User: The target is a bacterial thioesterase domain-containing protein.

Target sequence: MPFCEVLGLTVVEASAEKVVATVEWAEERTTVFGGLHGGYVMAVADSTGALCAARNLPEGAGTSTIESKTNFLRPITEGTATVTSRPVHVGRTTIVVQTEVVRDDGKTVAITTQTQIVFPNLT

Starting binder: SLVSEGDRVLGALEYPFPKDSKSIPTLQKWVEEVNADDDEDDQFLRASIVFDPSSDRWWLTVALLERQ

Modelled complex:
């Protein structure tokens, strides 16, 4: 089962320039204070960022995350989180993607920057 | 060693492959290309692929480095 399905990610648009997805606040995804768990937010950002990197790969190439950092700025305690990933560097062996997680009121919940390895076609 | 004095490791990963994996020649070529990369970026990859008799596996190691 794809991990994006486990996370409840809905992809709204996807291109080499941008991936936009949504997730919903849900009680089972929260901390004891009612905000989305930081680990869940990190997983959502990582997955959306990896999809963005994949849209920038040579045909048949693979990718894996080798470094990621998330800054948590605000909680999200209800509604929909919009997750937007964009490439900031597309190299031959690495792709760097930045992701913003944003609440319905337009305020930023988190920012993730991740480095993806570009693997050759192994098939 | 994949890391020289003055470089900082930002991340690393390892992947095992079966002894008879058809991917090994492709990975060996990729490792050579990665290690020969001379684009002079301050962040870069180094890699190795080595057969380990004790695990009967090939091991691909990749490190993301930053020049200090």
């Amino acid at each position: 089962m794809p991990f994006c399905e486990v996370l409840g990610l809905t992809v709204v648009e996807a291109s080499a320039e941008k991936v936009v997805a949504t997730v919903e606040w849900a009680e089972e995804r929260t901390t004891v204070f009612g905000g989305l768990h930081g680990g869940y937010v990190m997983a959502v950002a990582d997955s959306t960022g990896a999809l963005c990197a994949a849209r920038n790969l040579p045909e048949g190439a693979g990718t894996s995350t080798i470094e990621s950092k998330t800054n948590f700025l605000r909680p999200i305690t209800e509604g929909t989180a919009t997750v937007t990933s964009r490439p900031v560097h597309v190299g031959r062996t690495t792709i760097v993607v930045q992701t913003e997680v944003v609440r319905d009121d337009g305020k930023t919940v988190a920012i993730t920057t991740q480095t993806q390895i570009v693997f050759p076609n192994l098939t | 060693s994949l890391v020289s004095e003055g470089d900082r490791v930002l991340g690393a990963l390892e992947y095992p492959f079966p002894k008879d994996s058809k991917s090994i020649p492709t990975l060996q070529k990729w490792v050579e290309e990665v290690n020969a990369d001379d684009d002079e970026d301050d962040q870069f990859l180094r890699a190795s692929i080595v057969f380990d008799p004790s695990s009967d596996r090939w091991w691909l190691t990749v490190a993301l480095l930053e020049r200090q």

Reply: Every structure and binding effect described here is a computed prediction, not a measurement.

User: What does I49L do to the binder?

Reply: It is predicted to be neutral. Neither isoleucine nor leucine at this strand 2 position keeps in contact with the target, and the starting binder remains the working design.

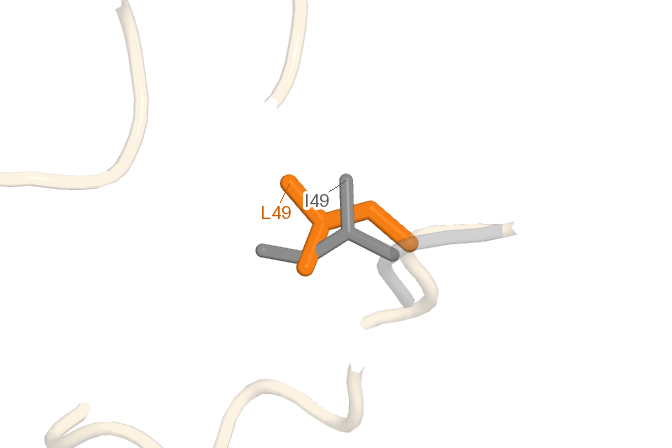
I49L, with the old side chain gray and the new one orange; target residues, blue in close-ups, are too distant to appear here. Only one of the repeated predictions is pictured each time, with dashes for its possible hydrogen bonds; some don't hold up in repeat predictions, and the text doesn't count them.

User: What about L45D, on the same strand?

Reply: This mutant comes out far behind in the prediction. L45 rests against the target's T93, T94 and I117, whereas with aspartate the binder cannot be placed reliably. Burying a charge against that largely nonpolar patch is probably costly.

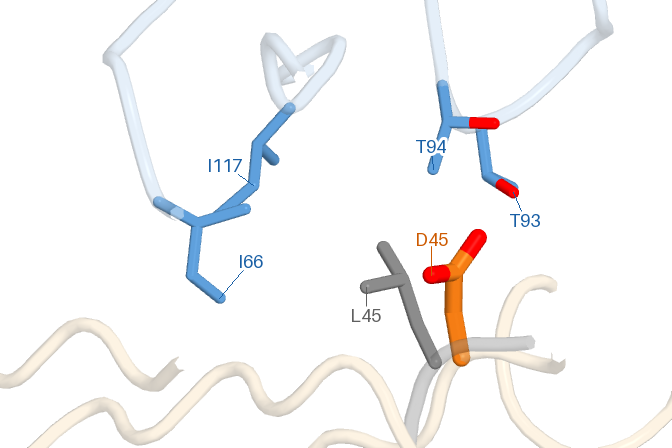
L45D overlaid on the earlier pose, with target residues I66, T93, T94 and I117.

User: How do L10H, L13V and S23M fare together?

Reply: The mutant is predicted to bind more weakly. On strand 1, H10 gains a hydrogen bond to the target's E67, and V13 keeps leucine's contact with target I66. On helix 1, M23 meets target L122 more fully than serine does, but the binder's L27 loses that residue. This loss may matter, though no single edit can be blamed.

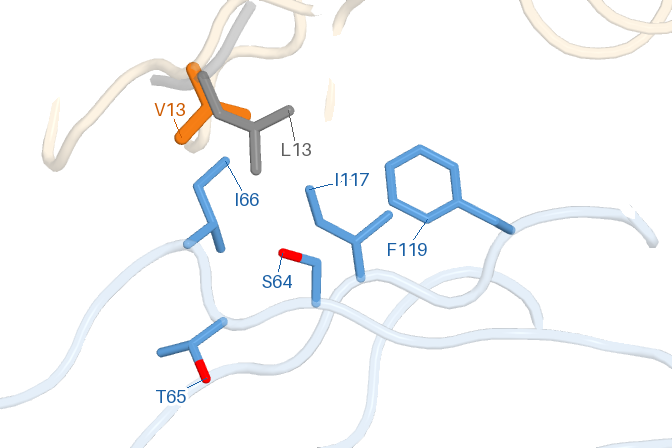
L13V beside target residues S64, T65, I66, I117 and F119.

User: And L10V with A63V?

Reply: Predicted binding is about the same. V10 sits more snugly against target E67, and the binder's V62 picks up target I66, while position 63 on strand 3 only grazes I66 either way. Neither edit is kept.

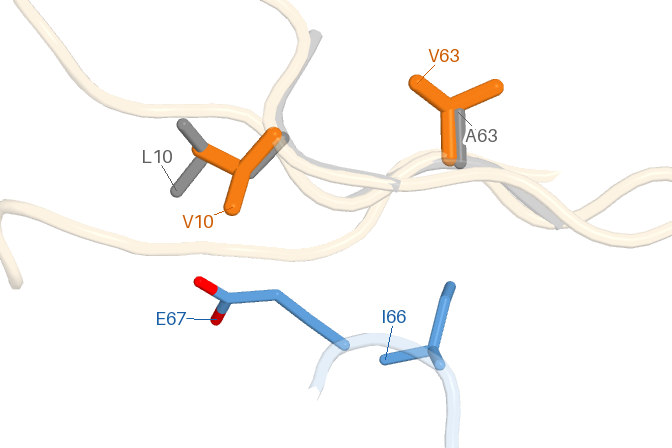
L10V and A63V with target residues I66 and E67.

User: What happens with A12R?

Reply: It comes out level in the prediction and is set aside. Arginine, like alanine, only brushes target I66 from strand 1, although the binder's V62 again gains contact there.

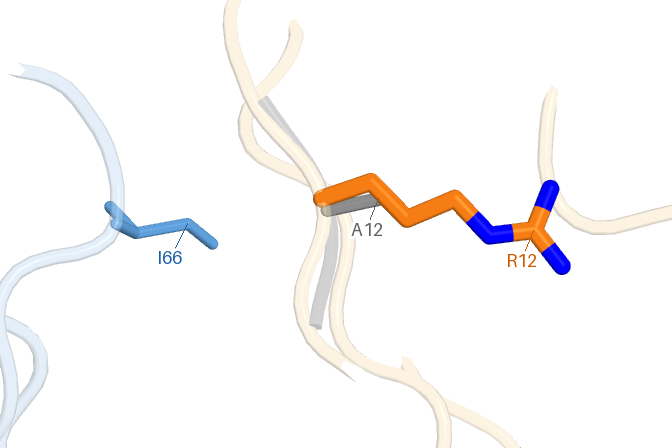
A12R near the target's I66.

User: What about L13F, W30L and V34Y?

Reply: Together they are predicted to be strongly deleterious, leaving no dependable binding arrangement. In the working design, L13 covers target I66, while on helix 1 W30 lies against target F119 and P120, and the binder's V34 skims target T93. Losing the broad tryptophan ring or adding bulk elsewhere could each spoil the fit.

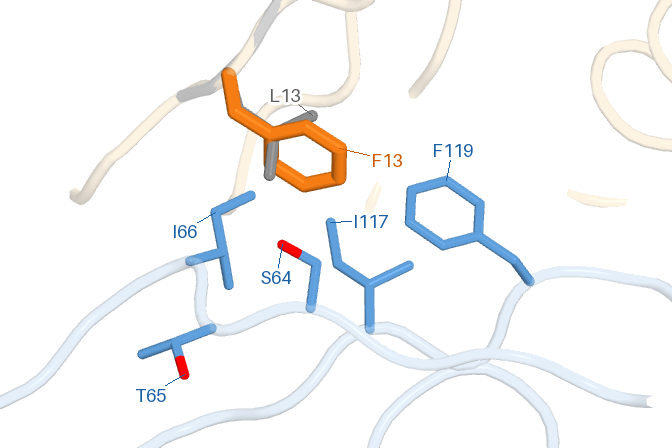
L13F overlaid on the earlier pose, with target residues including I66, I117 and F119.

User: How does L64S compare?

Reply: It falls behind in the prediction. The binder's L64, on strand 3, reaches the target's I66, E67 and T115, but serine retains only I66. New contacts from the binder's L10, V34 and V62 apparently cannot replace the larger nonpolar side chain.

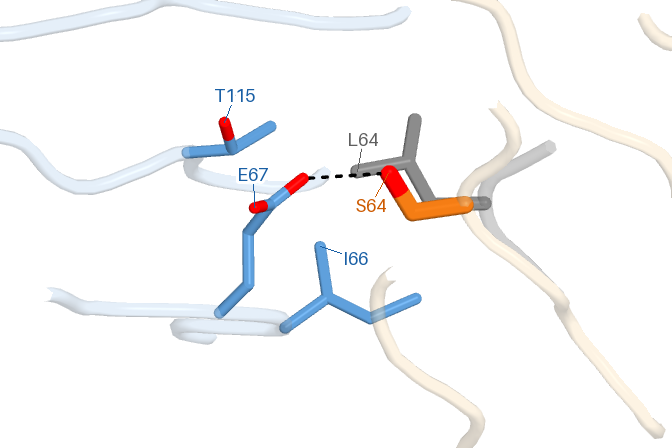
L64S with target residues I66, E67 and T115.

User: What is the effect of W30Y with L45F?

Reply: This mutant comes out far behind in the prediction, with no reliable placement on the target. It alters both the binder's W30, which lies against target F119 and P120, and its L45, which meets target T93, T94 and I117. Both replacements still offer nonpolar surface, suggesting that size and shape also matter at one or both positions. The starting binder is still the working design.

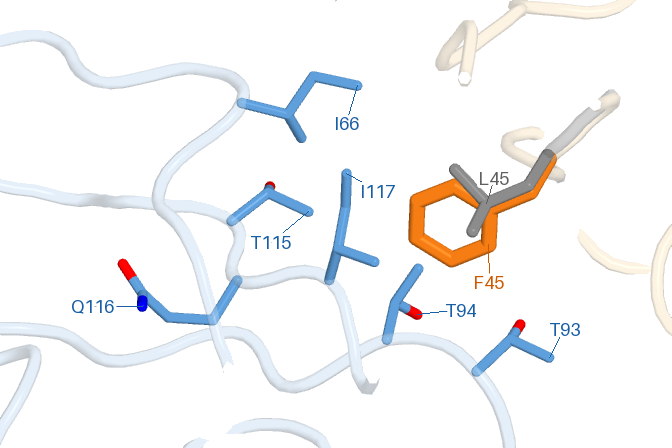
L45F overlaid on the earlier pose, with target residues including T93, T94 and I117.

User: What do Y15F and S23D do?

Reply: This mutant is predicted to bind more tightly and becomes the working design. On strand 1, F15 gives up tyrosine's hydrogen bond to target S64, keeps target F119 and adds I117, though the binder's W30 loses F119. Where serine only skims target L122, D23 settles against it and hydrogen-bonds to the backbone and side chain of target T123. The nonpolar packing, the new hydrogen bonds or both could be responsible.

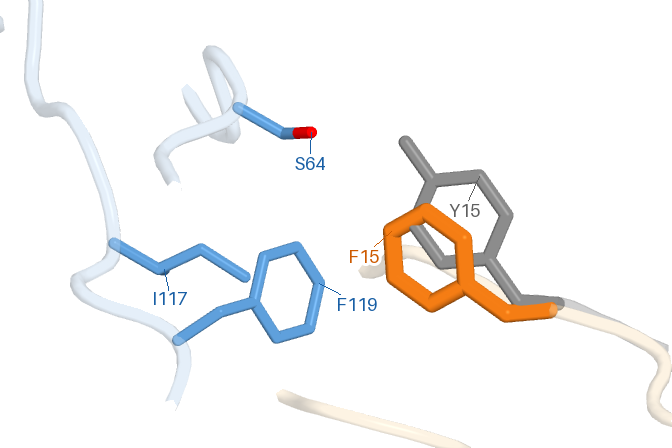
Y15F with target residues S64, I117 and F119.

User: And L13A?

Reply: The edit is predicted to be beneficial and is carried forward. Leucine contacts the target's I66 and I117, while alanine hardly reaches I66. Elsewhere in the binder, F15 gains target S64, and W30 gains target I117 and F119, although the binder's L45 loses I117. Removing leucine may let the binder's two aromatic side chains seat better.

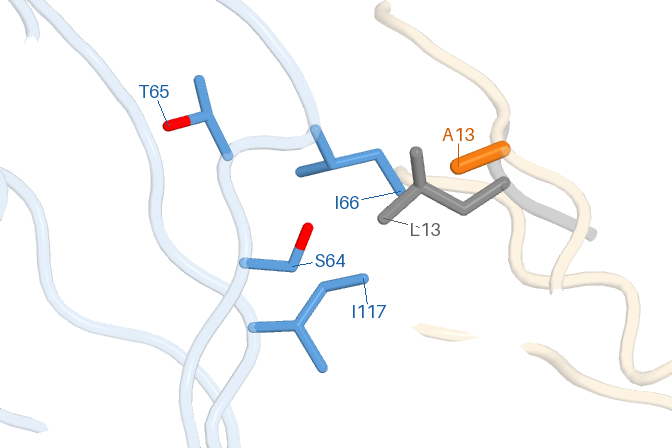
L13A with target residues S64, T65, I66 and I117.

User: What about L27Y with W30S?

Reply: The mutant is predicted to bind far more weakly and has no trustworthy modelled position. On helix 1 of the working design, L27 meets target L122, while W30 spans target I117, F119 and P120. A small, polar serine is unlikely to cover that nonpolar surface, though L27Y may contribute too.

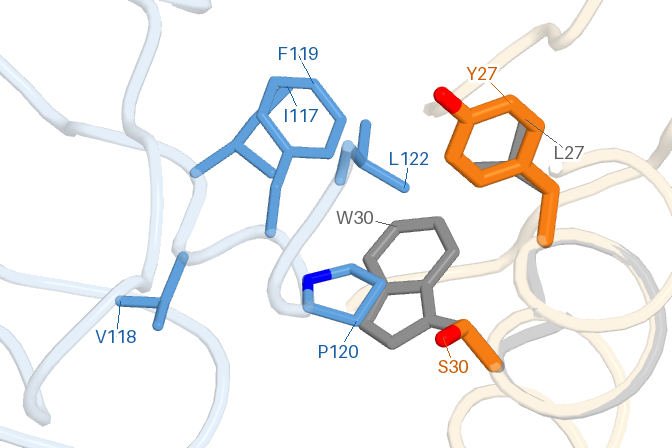
W30S and L27Y overlaid on the earlier pose, with target residues including I117, F119, P120 and L122.

User: How about L10E and D23S?

Reply: Together they are predicted to be deleterious. Where leucine grazes target E67, the binder's E10 brings a like charge close. S23 hydrogen-bonds to the backbone of target L122 but lacks aspartate's bonds to T123, and the binder's F17 loses L122 as its T26 gains it. Both repulsion and lost bonding are plausible causes.

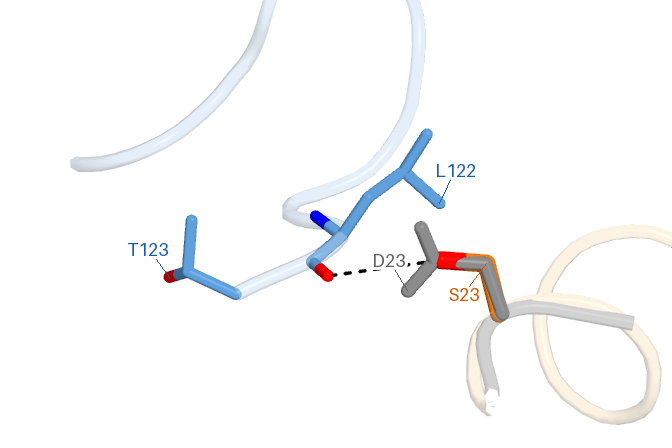
D23S with target residues L122 and T123.

User: And D23L with D41G?

Reply: This mutant comes out behind in the prediction. L23 still touches target L122 but has no bonds to T123, and the binder's F17 and L27 both lose L122. In a binder loop, G41 drops a marginal contact with target H89. Position 23 seems the likelier cause, but is not isolated.

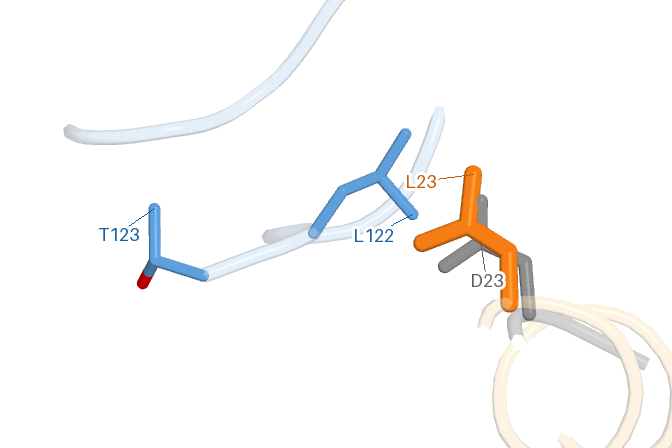
D23L with target residues L122 and T123.

User: What do A12R, A13R and A63V do?

Reply: They come out ahead in the prediction, and all join the working design. Unlike alanine, R13 lies along target I66 and hydrogen-bonds to the backbone of target T65. The binder's R12 and V63 still only brush I66, so R13 is the probable contributor, though it is not tried alone. Arginine's long, flexible chain and polar tip may suit a spot that offers both nonpolar surface and exposed backbone.

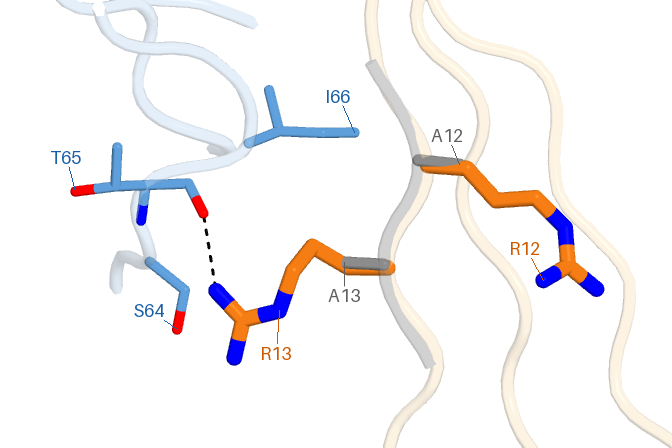
A13R and A12R with target residues S64, T65 and I66.

User: What about R12E and D41N?

Reply: The pair is predicted to be neutral and is not kept. Before and after, position 12 skims target I66 and position 41 skims target H89, so charge seems to matter little there.

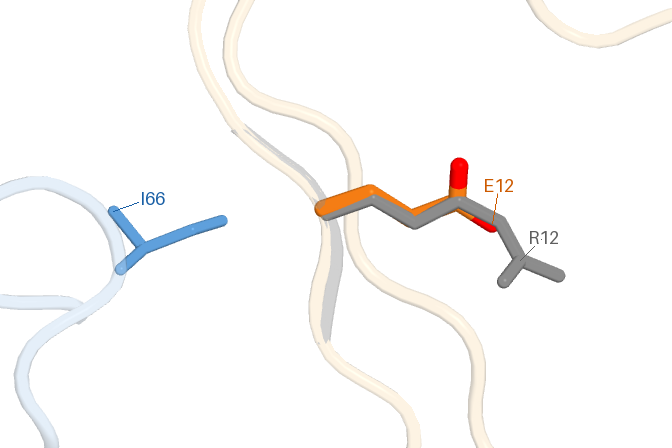
R12E near the target's I66.

User: And R13Q with W30Y?

Reply: The mutant is predicted to bind more weakly. Q13 preserves arginine's contacts with target T65 and I66. Y30 keeps target F119 and P120 and hydrogen-bonds to the backbone of V118, but its smaller ring loses I117, which may explain the decline.

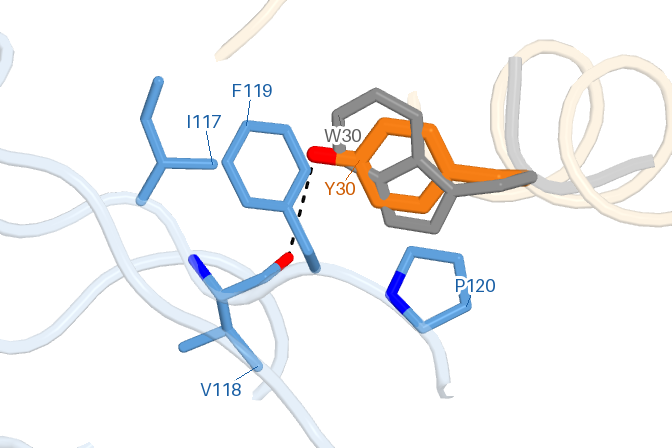
W30Y with target residues I117, V118, F119 and P120.

User: Which design is best overall, and what does this target want?

Reply: Relative to the starting binder, the best carries A12R, L13R, Y15F, S23D and A63V. It comes out far ahead of the start in the prediction, with a confidently modelled interface.

Final sequence: SLVSEGDRVLGRREFPFPKDSKDIPTLQKWVEEVNADDDEDDQFLRASIVFDPSSDRWWLTVVLLERQ

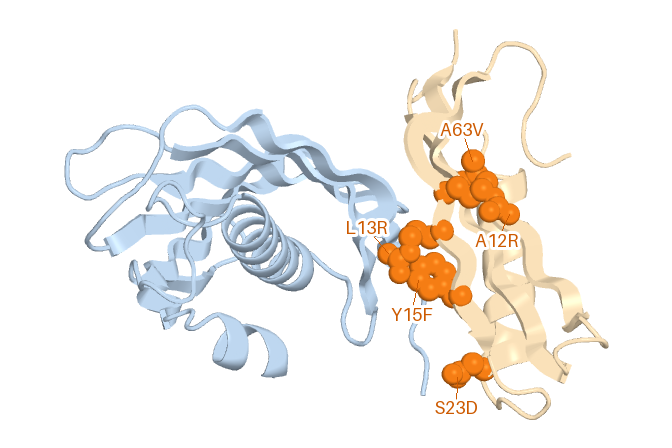
The final complex, with the target pale blue, the binder pale orange and changed side chains as orange spheres.

The predictions favor nonpolar coverage: the binder's F15 and W30 over target I117 and F119, its L45 against target T93 and T94, and its V62 and L64 around target I66. The binder's F17, T26 and L27 gather around target L122. The favored design's polar partners are aspartate at 23 for target T123, arginine at 13 for the target's T65 backbone, and D37 in a salt bridge with target R92. The predictions disfavor aspartate at 45 and serine at 64 and, judging from combined edits, replacing the binder's W30 or D23 or placing a negative charge beside target E67.